The starting design was a 126-residue nanobody directed at an ester cyclase from a Chloroflexota bacterium. Every structure and binding effect described here was predicted by computer, not measured.

Target sequence: MISKEAMHRVILEHVQAENDNARERVLATYSRHSPVFDDVPSGARYTGGDEIVNNYRHLWDGFPALKREITRWTFGDDSVVIELTLSGKHVGMNRGVPASGRQLELRVIAHFQFDDEGRIQQETAYYDALTFTRQLGIARDTAPTARH

Starting design: QVQLQESGGGLVQAGGSLRLSCAASGGTSSIYAMAWFRQAPGKAREFAAGIDWSGGNTDYEDSVKGRFTISRDNAKNTMYLQMNSLKPEDTAVYYCAALALDDDDYGANNLFYNYWGKGTQVTVSS

Structure prediction before any mutation:
Amino acid sequence: MISKEAMHRVILEHVQAENDNARERVLATYSRHSPVFDDVPSGARYTGGDEIVNNYRHLWDGFPALKREITRWTFGDDSVVIELTLSGKHVGMNRGVPASGRQLELRVIAHFQFDDEGRIQQETAYYDALTFTRQLGIARDTAPTARH
Amino acid sequence: QVQLQESGGGLVQAGGSLRLSCAASGGTSSIYAMAWFRQAPGKAREFAAGIDWSGGNTDYEDSVKGRFTISRDNAKNTMYLQMNSLKPEDTAVYYCAALALDDDDYGANNLFYNYWGKGTQVTVSS
């Protein structure tokens, strides 16, 4: 059974590797056996190391200086929830969508489930998609009730 | 609402070429970006190529870069994918996707394509 101290250490490395754009270090924190990253607001679910790494590549293409700061920890028996801020400037193309040039400042909750080897079996991310869209959209900042 | 209809799929020998089309209708003035995604049997759907609809800049997955060319004809509201040097690994259902402003007017979500076609099958035989 993984200890809280071991889970804390793995998540710190995971986030630091993400902040360093270190794909191999990020992948090393995931399970060797079909790890999952589930991005709930986008509806995208990445299964296996190759899909997870490919998603990071696209993310860093769009946001080369993306930074995560952990603000709160909640520990379960074999899981961790972190609250974090995600920040970075949208300066590159991401999957055909042009750069907005805008700054992202997003609050995220991530739930991590661990496998028997002490690695992340699944990461599940929650955030407000409307906030994301408003910050990064080229769109008009119009009142929602203007439409019916 | 944007509606998307793919065409041009079919069976082709390895090394061959195929051209896909995606015709967009309804609400098309609100399209911000368009893309081709593909889904091979037993695999997750993956991005292949995308295009900034007004600016014309393109983006490709590494696996197709240099072999596939995305283009658009804004007058016809049609996107194309020219696929050259096809490999058996390119066998997949190809989906047209659009990122368009919806009626809520919150702006485009830069990461969430919100309109999808039904797909067209591409099969590359060895």

The binder gathered around a target loop running from Met93 to Pro98. Its Ala33, Leu99 and Tyr113 rested against target Val97, while its Asp59 and Tyr113 hydrogen-bonded to the loop's backbone. Framework residues Phe47, Glu61 and Asp62 met the target helix bearing Arg57 and His58, and CDR3 reached toward the target's C-terminal region. This design was the first incumbent, to be replaced only by a design that outperformed it.

With phenylalanine in place of Tyr32 and tyrosine in place of Gly107, the first design performed about the same in silico. Position 32 lost its contact with target Ile138, while the new tyrosine found target Leu130. Gain and loss may have offset each other, and neither change was kept.

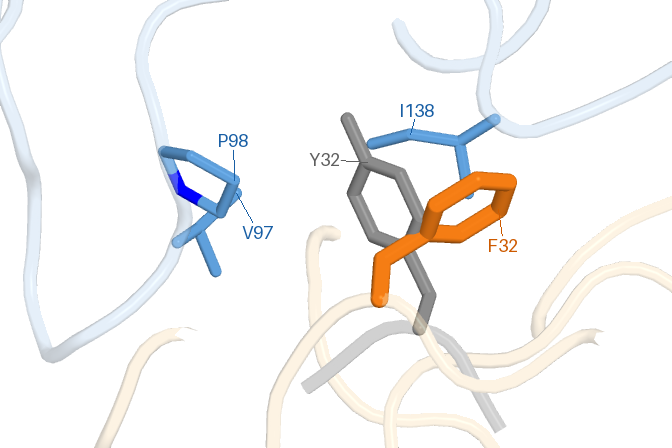
Phenylalanine (orange) in place of Tyr32 (gray), with target Val97, Pro98 and Ile138 in blue. Each close-up shows one of several predicted models, with close polar atoms joined by dashes; only those that persist from model to model count as bonds in the text.

Proline in place of Ala33, together with glutamate in place of Asp102, was predicted to be severely damaging. Ala33 had rested against target Val97, and the backbone of Asp102 had hydrogen-bonded to target Arg147. Proline may have distorted CDR1, but the variant could not be placed reliably, so the cause remained uncertain.

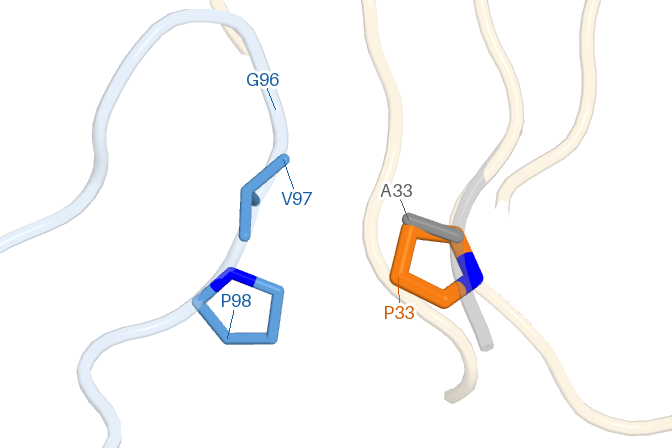
Proline in place of Ala33, with target Gly96, Val97 and Pro98.

A design with histidine in place of Ile51 and tyrosine in place of Asp52 greatly underperformed in silico. Ile51 had only grazed target Gly96, whereas Asp52 had lain against target Pro98. No dependable binding arrangement emerged, perhaps because CDR2 could not accommodate the new rings.

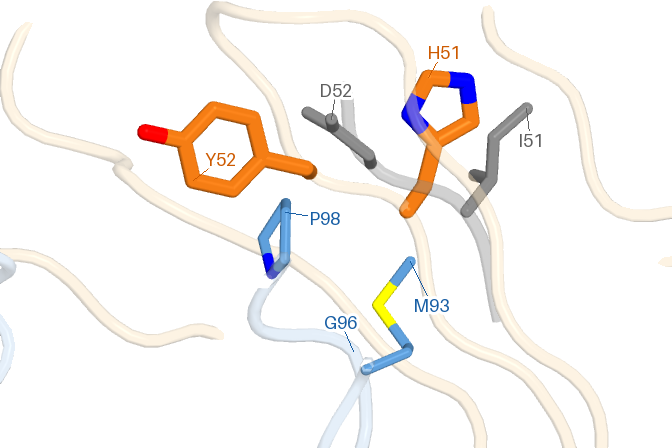
Histidine in place of Ile51 and tyrosine in place of Asp52, with target Met93, Gly96 and Pro98.

Leucine in place of Tyr32 and phenylalanine in place of Tyr113 were predicted to be tolerated, without benefit. Position 32 again let go of target Ile138. Lacking a hydroxyl, Phe113 lost the hydrogen bond to the backbone of target Arg95, but its ring lay against that residue and Val97. The bond therefore seemed dispensable here. The incumbent stayed.

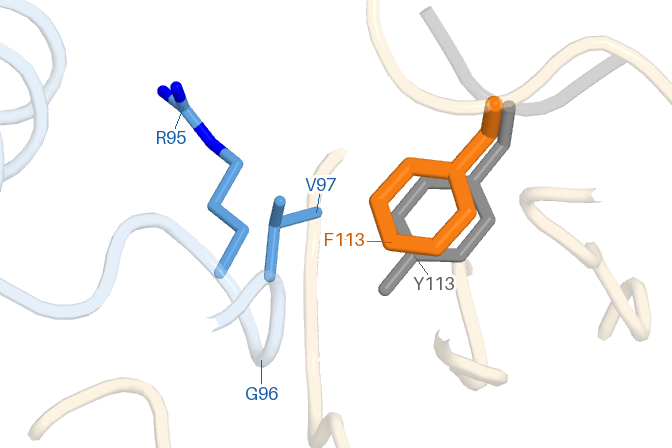
Phenylalanine in place of Tyr113, with target Arg95, Gly96 and Val97.

Tyrosine in place of Asp102, paired with phenylalanine in place of Tyr106, was expected to leave affinity about level. Position 102 lost its backbone hydrogen bond to target Arg147, and the ring at 106 moved from target Arg134 and Pro144 to Leu130. A new salt bridge between binder Asp103 and target Arg140 may have compensated. Neither change was adopted.

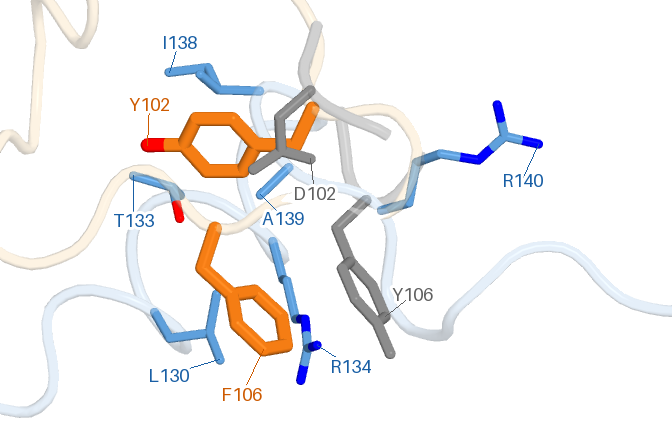
Tyrosine in place of Asp102 and phenylalanine in place of Tyr106, with target Leu130, Arg134 and Arg140 and the old binder overlaid on the new pose.

Combining isoleucine in place of Tyr32 with glutamate in place of Tyr113 was expected to reduce affinity sharply. The tyrosines had contacted target Ile138 and the Arg95 loop, respectively, and the variant had no trustworthy pose. Since other hydrophobic residues had been tolerated at 32, the likelier cause was exchanging a ring for a charge beside target Val97, although that change was not tested alone.

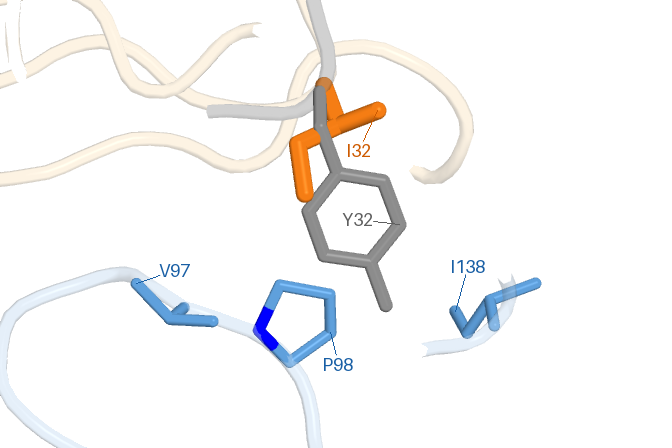
Isoleucine in place of Tyr32, overlaid on the earlier pose, with target Val97, Pro98 and Ile138.

Lysine in place of Asp59 and leucine in place of Tyr106 left the next design far behind the incumbent in silico. Asp59 had hydrogen-bonded to the backbone of target Arg95 and Gly96, and Tyr106 had leaned on target Arg134 and Pro144. A positive charge may have been unwelcome among the target's arginines, but without a reliable structure this remained conjecture.

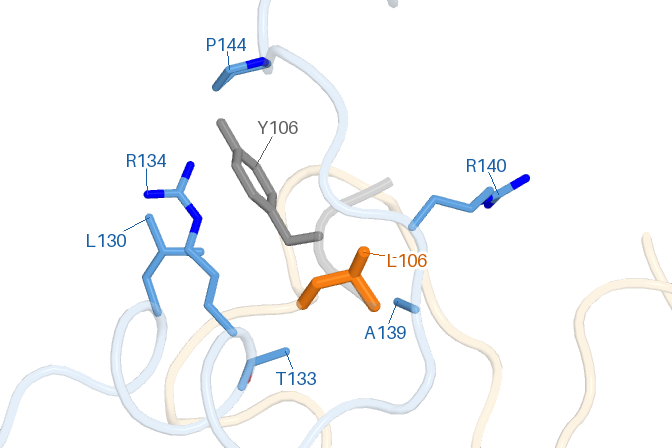
Leucine in place of Tyr106, overlaid on the earlier pose, with target Leu130, Arg134 and Pro144.

Glutamate in place of Tyr32 and tyrosine in place of Leu101 were predicted to be advantageous. Whereas Leu101 had contacted target Ala139, Tyr101 covered target Gly137 and Ile138, the latter vacated by position 32. The binder shifted, its Asp52 gaining a backbone hydrogen bond with target Gly96 and its Asp59 a salt bridge with target Arg57, while some earlier contacts lapsed. A flat ring plausibly suited the exposed backbone at Gly137, though neither change could be credited alone. Both entered the new incumbent.

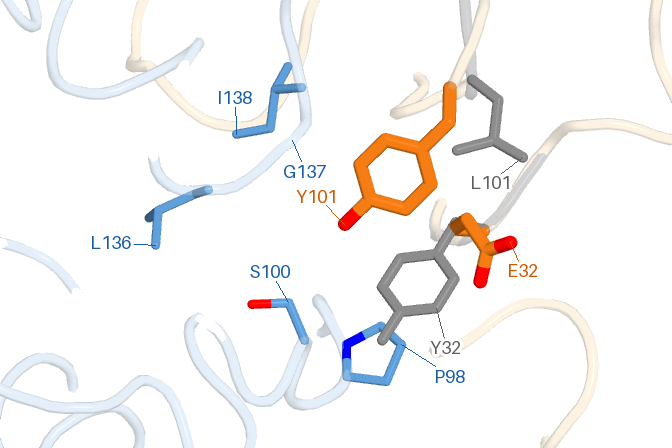
Glutamate in place of Tyr32 and tyrosine in place of Leu101, with target Pro98, Gly137 and Ile138 and the old binder overlaid on the new pose.

Asparagine in place of Tyr101 made little difference to predicted affinity. The ring's contacts gave way to a hydrogen bond with the backbone of target Gly137, suggesting that a polar group could hold this spot about as well. Tyrosine was retained.

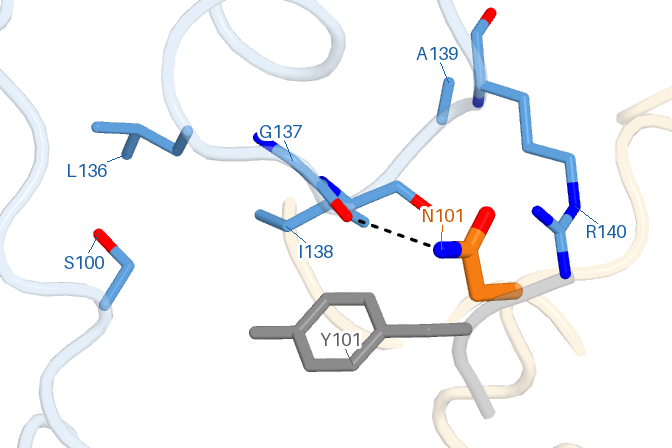
Asparagine in place of Tyr101, with target Gly137, Ile138 and Ala139.

The design carrying phenylalanine in place of Tyr101 and histidine in place of Phe112 underperformed by a wide margin in silico. Phe101 still reached target Ile138, and also Arg140. Phe112, however, had filled a largely hydrophobic pocket formed by target Phe63, His90, Asn94, Val97, Phe132, Leu136 and Ile138, whereas the more polar histidine merely brushed target Ser42. Emptying that pocket was probably the main cost.

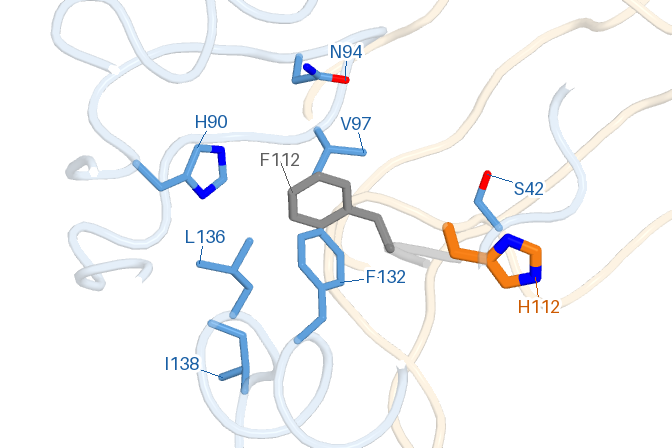
Histidine in place of Phe112, with target Ser42, His90, Val97, Phe132 and Leu136.

Aspartate in place of Ala108 and phenylalanine in place of Asn110 were expected to enhance affinity. Ala108 had scarcely met target Pro41, and the aspartate made no lasting contact. Position 110 traded a backbone hydrogen bond with target Ser42 for a ring lying along target Gly43 and Ala44, while binder Leu111 turned toward target Arg95. The ring seemed the likelier contributor, but the changes were tested as a pair and both were carried forward.

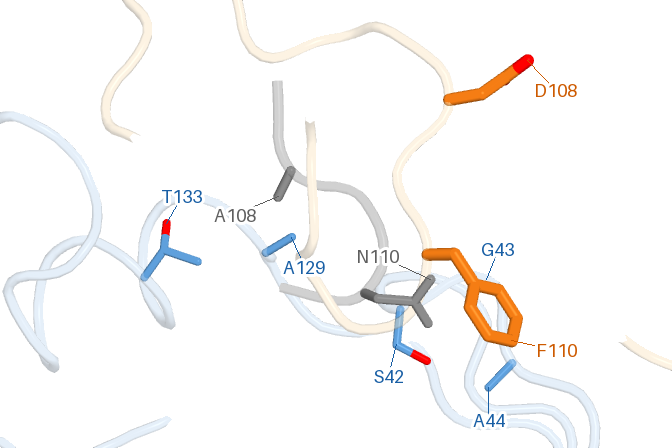
Aspartate in place of Ala108 and phenylalanine in place of Asn110, with target Ser42, Gly43 and Ala44.

Tyrosine in place of Glu32, along with phenylalanine in place of Leu111, was predicted to be damaging. Tyr32 regained target Ile138, and Phe111 added contacts with target Ser42, Ala44 and Tyr46 while keeping Arg95. Yet binder Asp52 lost its hydrogen bond with target Gly96, and binder Tyr101 left target Gly137. Those losses may have outweighed the local gains, and the incumbent stood.

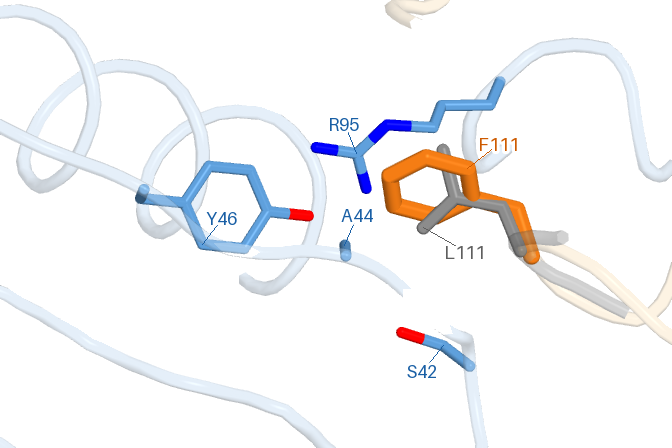
Phenylalanine in place of Leu111, with target Ser42, Ala44, Tyr46 and Arg95.

With tryptophan in place of Asn109, the next design outperformed the incumbent in silico and replaced it. Asparagine had hardly reached target Ser42, but the broad indole spanned target Pro41, Ser42, Phe132, Thr133 and Ile138. Burying this surface apparently more than repaid the loss of binder Tyr101's contact with target Ile138 and binder Asp103's salt bridge with target Arg140.

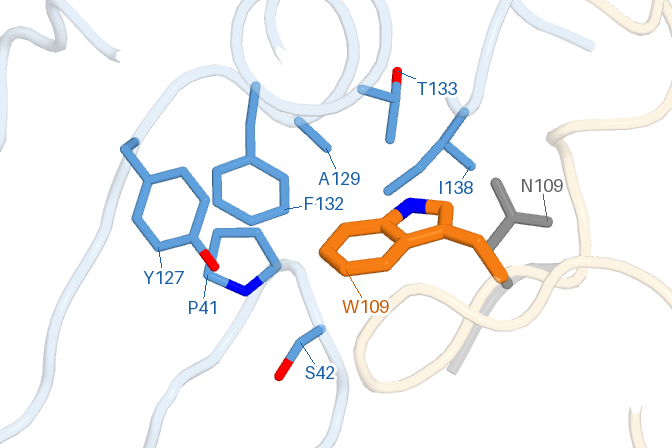
Tryptophan in place of Asn109, with target Pro41, Ser42, Phe132, Thr133 and Ile138 and the old binder overlaid on the new pose.

Tyrosine in place of Gly50 and glutamate in place of Asp104 were expected to reduce affinity greatly. Gly50 had sat at the edge of target Arg95 and Gly96, whereas Tyr50 met target Pro98 in a different binding pose. Position 104 stayed peripheral, skimming target Arg147 instead of Arg140. The original arrangement probably lacked room for a ring at 50.

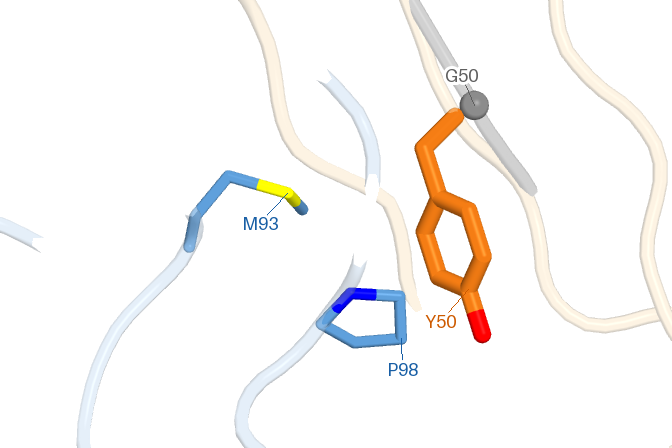
Tyrosine in place of Gly50, with target Met93 and Pro98 and the old binder overlaid on the new pose.

Valine in place of Tyr101 underperformed in silico. The short, branched side chain made only glancing contact with target Gly137, Ile138 and Arg140, and the salt bridge to target Arg57 passed from binder Asp59 to Glu61. Valine offered neither tyrosine's broad face nor asparagine's polar group, which may explain why it fell short.

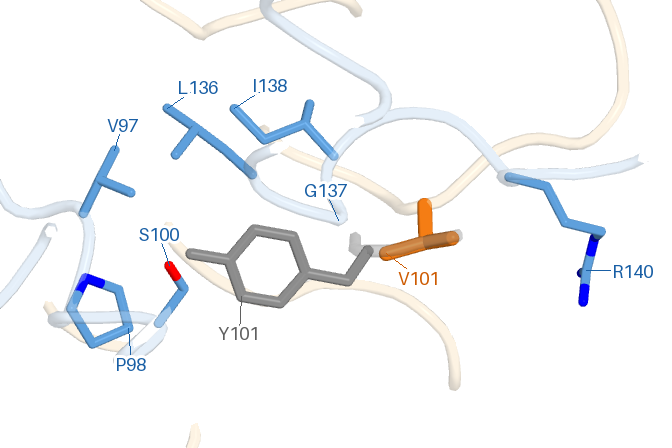
Valine in place of Tyr101, with target Gly137, Ile138 and Arg140.

The best design overall thus carried glutamate in place of Tyr32, tyrosine in place of Leu101, aspartate in place of Ala108, tryptophan in place of Asn109 and phenylalanine in place of Asn110. It far outperformed the starting design in silico, and its interface was predicted with confidence.

Final design: QVQLQESGGGLVQAGGSLRLSCAASGGTSSIEAMAWFRQAPGKAREFAAGIDWSGGNTDYEDSVKGRFTISRDNAKNTMYLQMNSLKPEDTAVYYCAALAYDDDDYGDWFLFYNYWGKGTQVTVSS

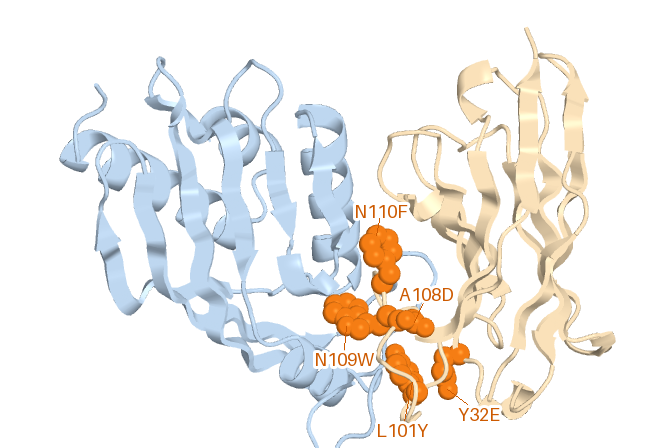
The final complex, with the target in pale blue, the binder in pale orange and the changed side chains as orange spheres.

Against this target, the predictions favored an aromatic CDR3: tryptophan at 109 between target Pro41 and Phe132, phenylalanine at 112 in the hydrophobic pocket, and probably phenylalanine at 110 along target Gly43 and Ala44. They accepted tyrosine or phenylalanine at 113 beside target Val97, and tyrosine or asparagine at 101 against target Gly137. They also favored keeping the binder's small Ala33 and Gly50, its Asp52 and Asp59 along the target's Arg95 loop, and its acidic framework residues near target Arg57 and His58.

The predictions disfavored valine at 101. Less certainly, because the changes came in pairs, they argued against proline at 33, added rings at 50 to 52, a positive charge at 59, phenylalanine at 111 alongside tyrosine at 32, and histidine at 112 or glutamate at 113.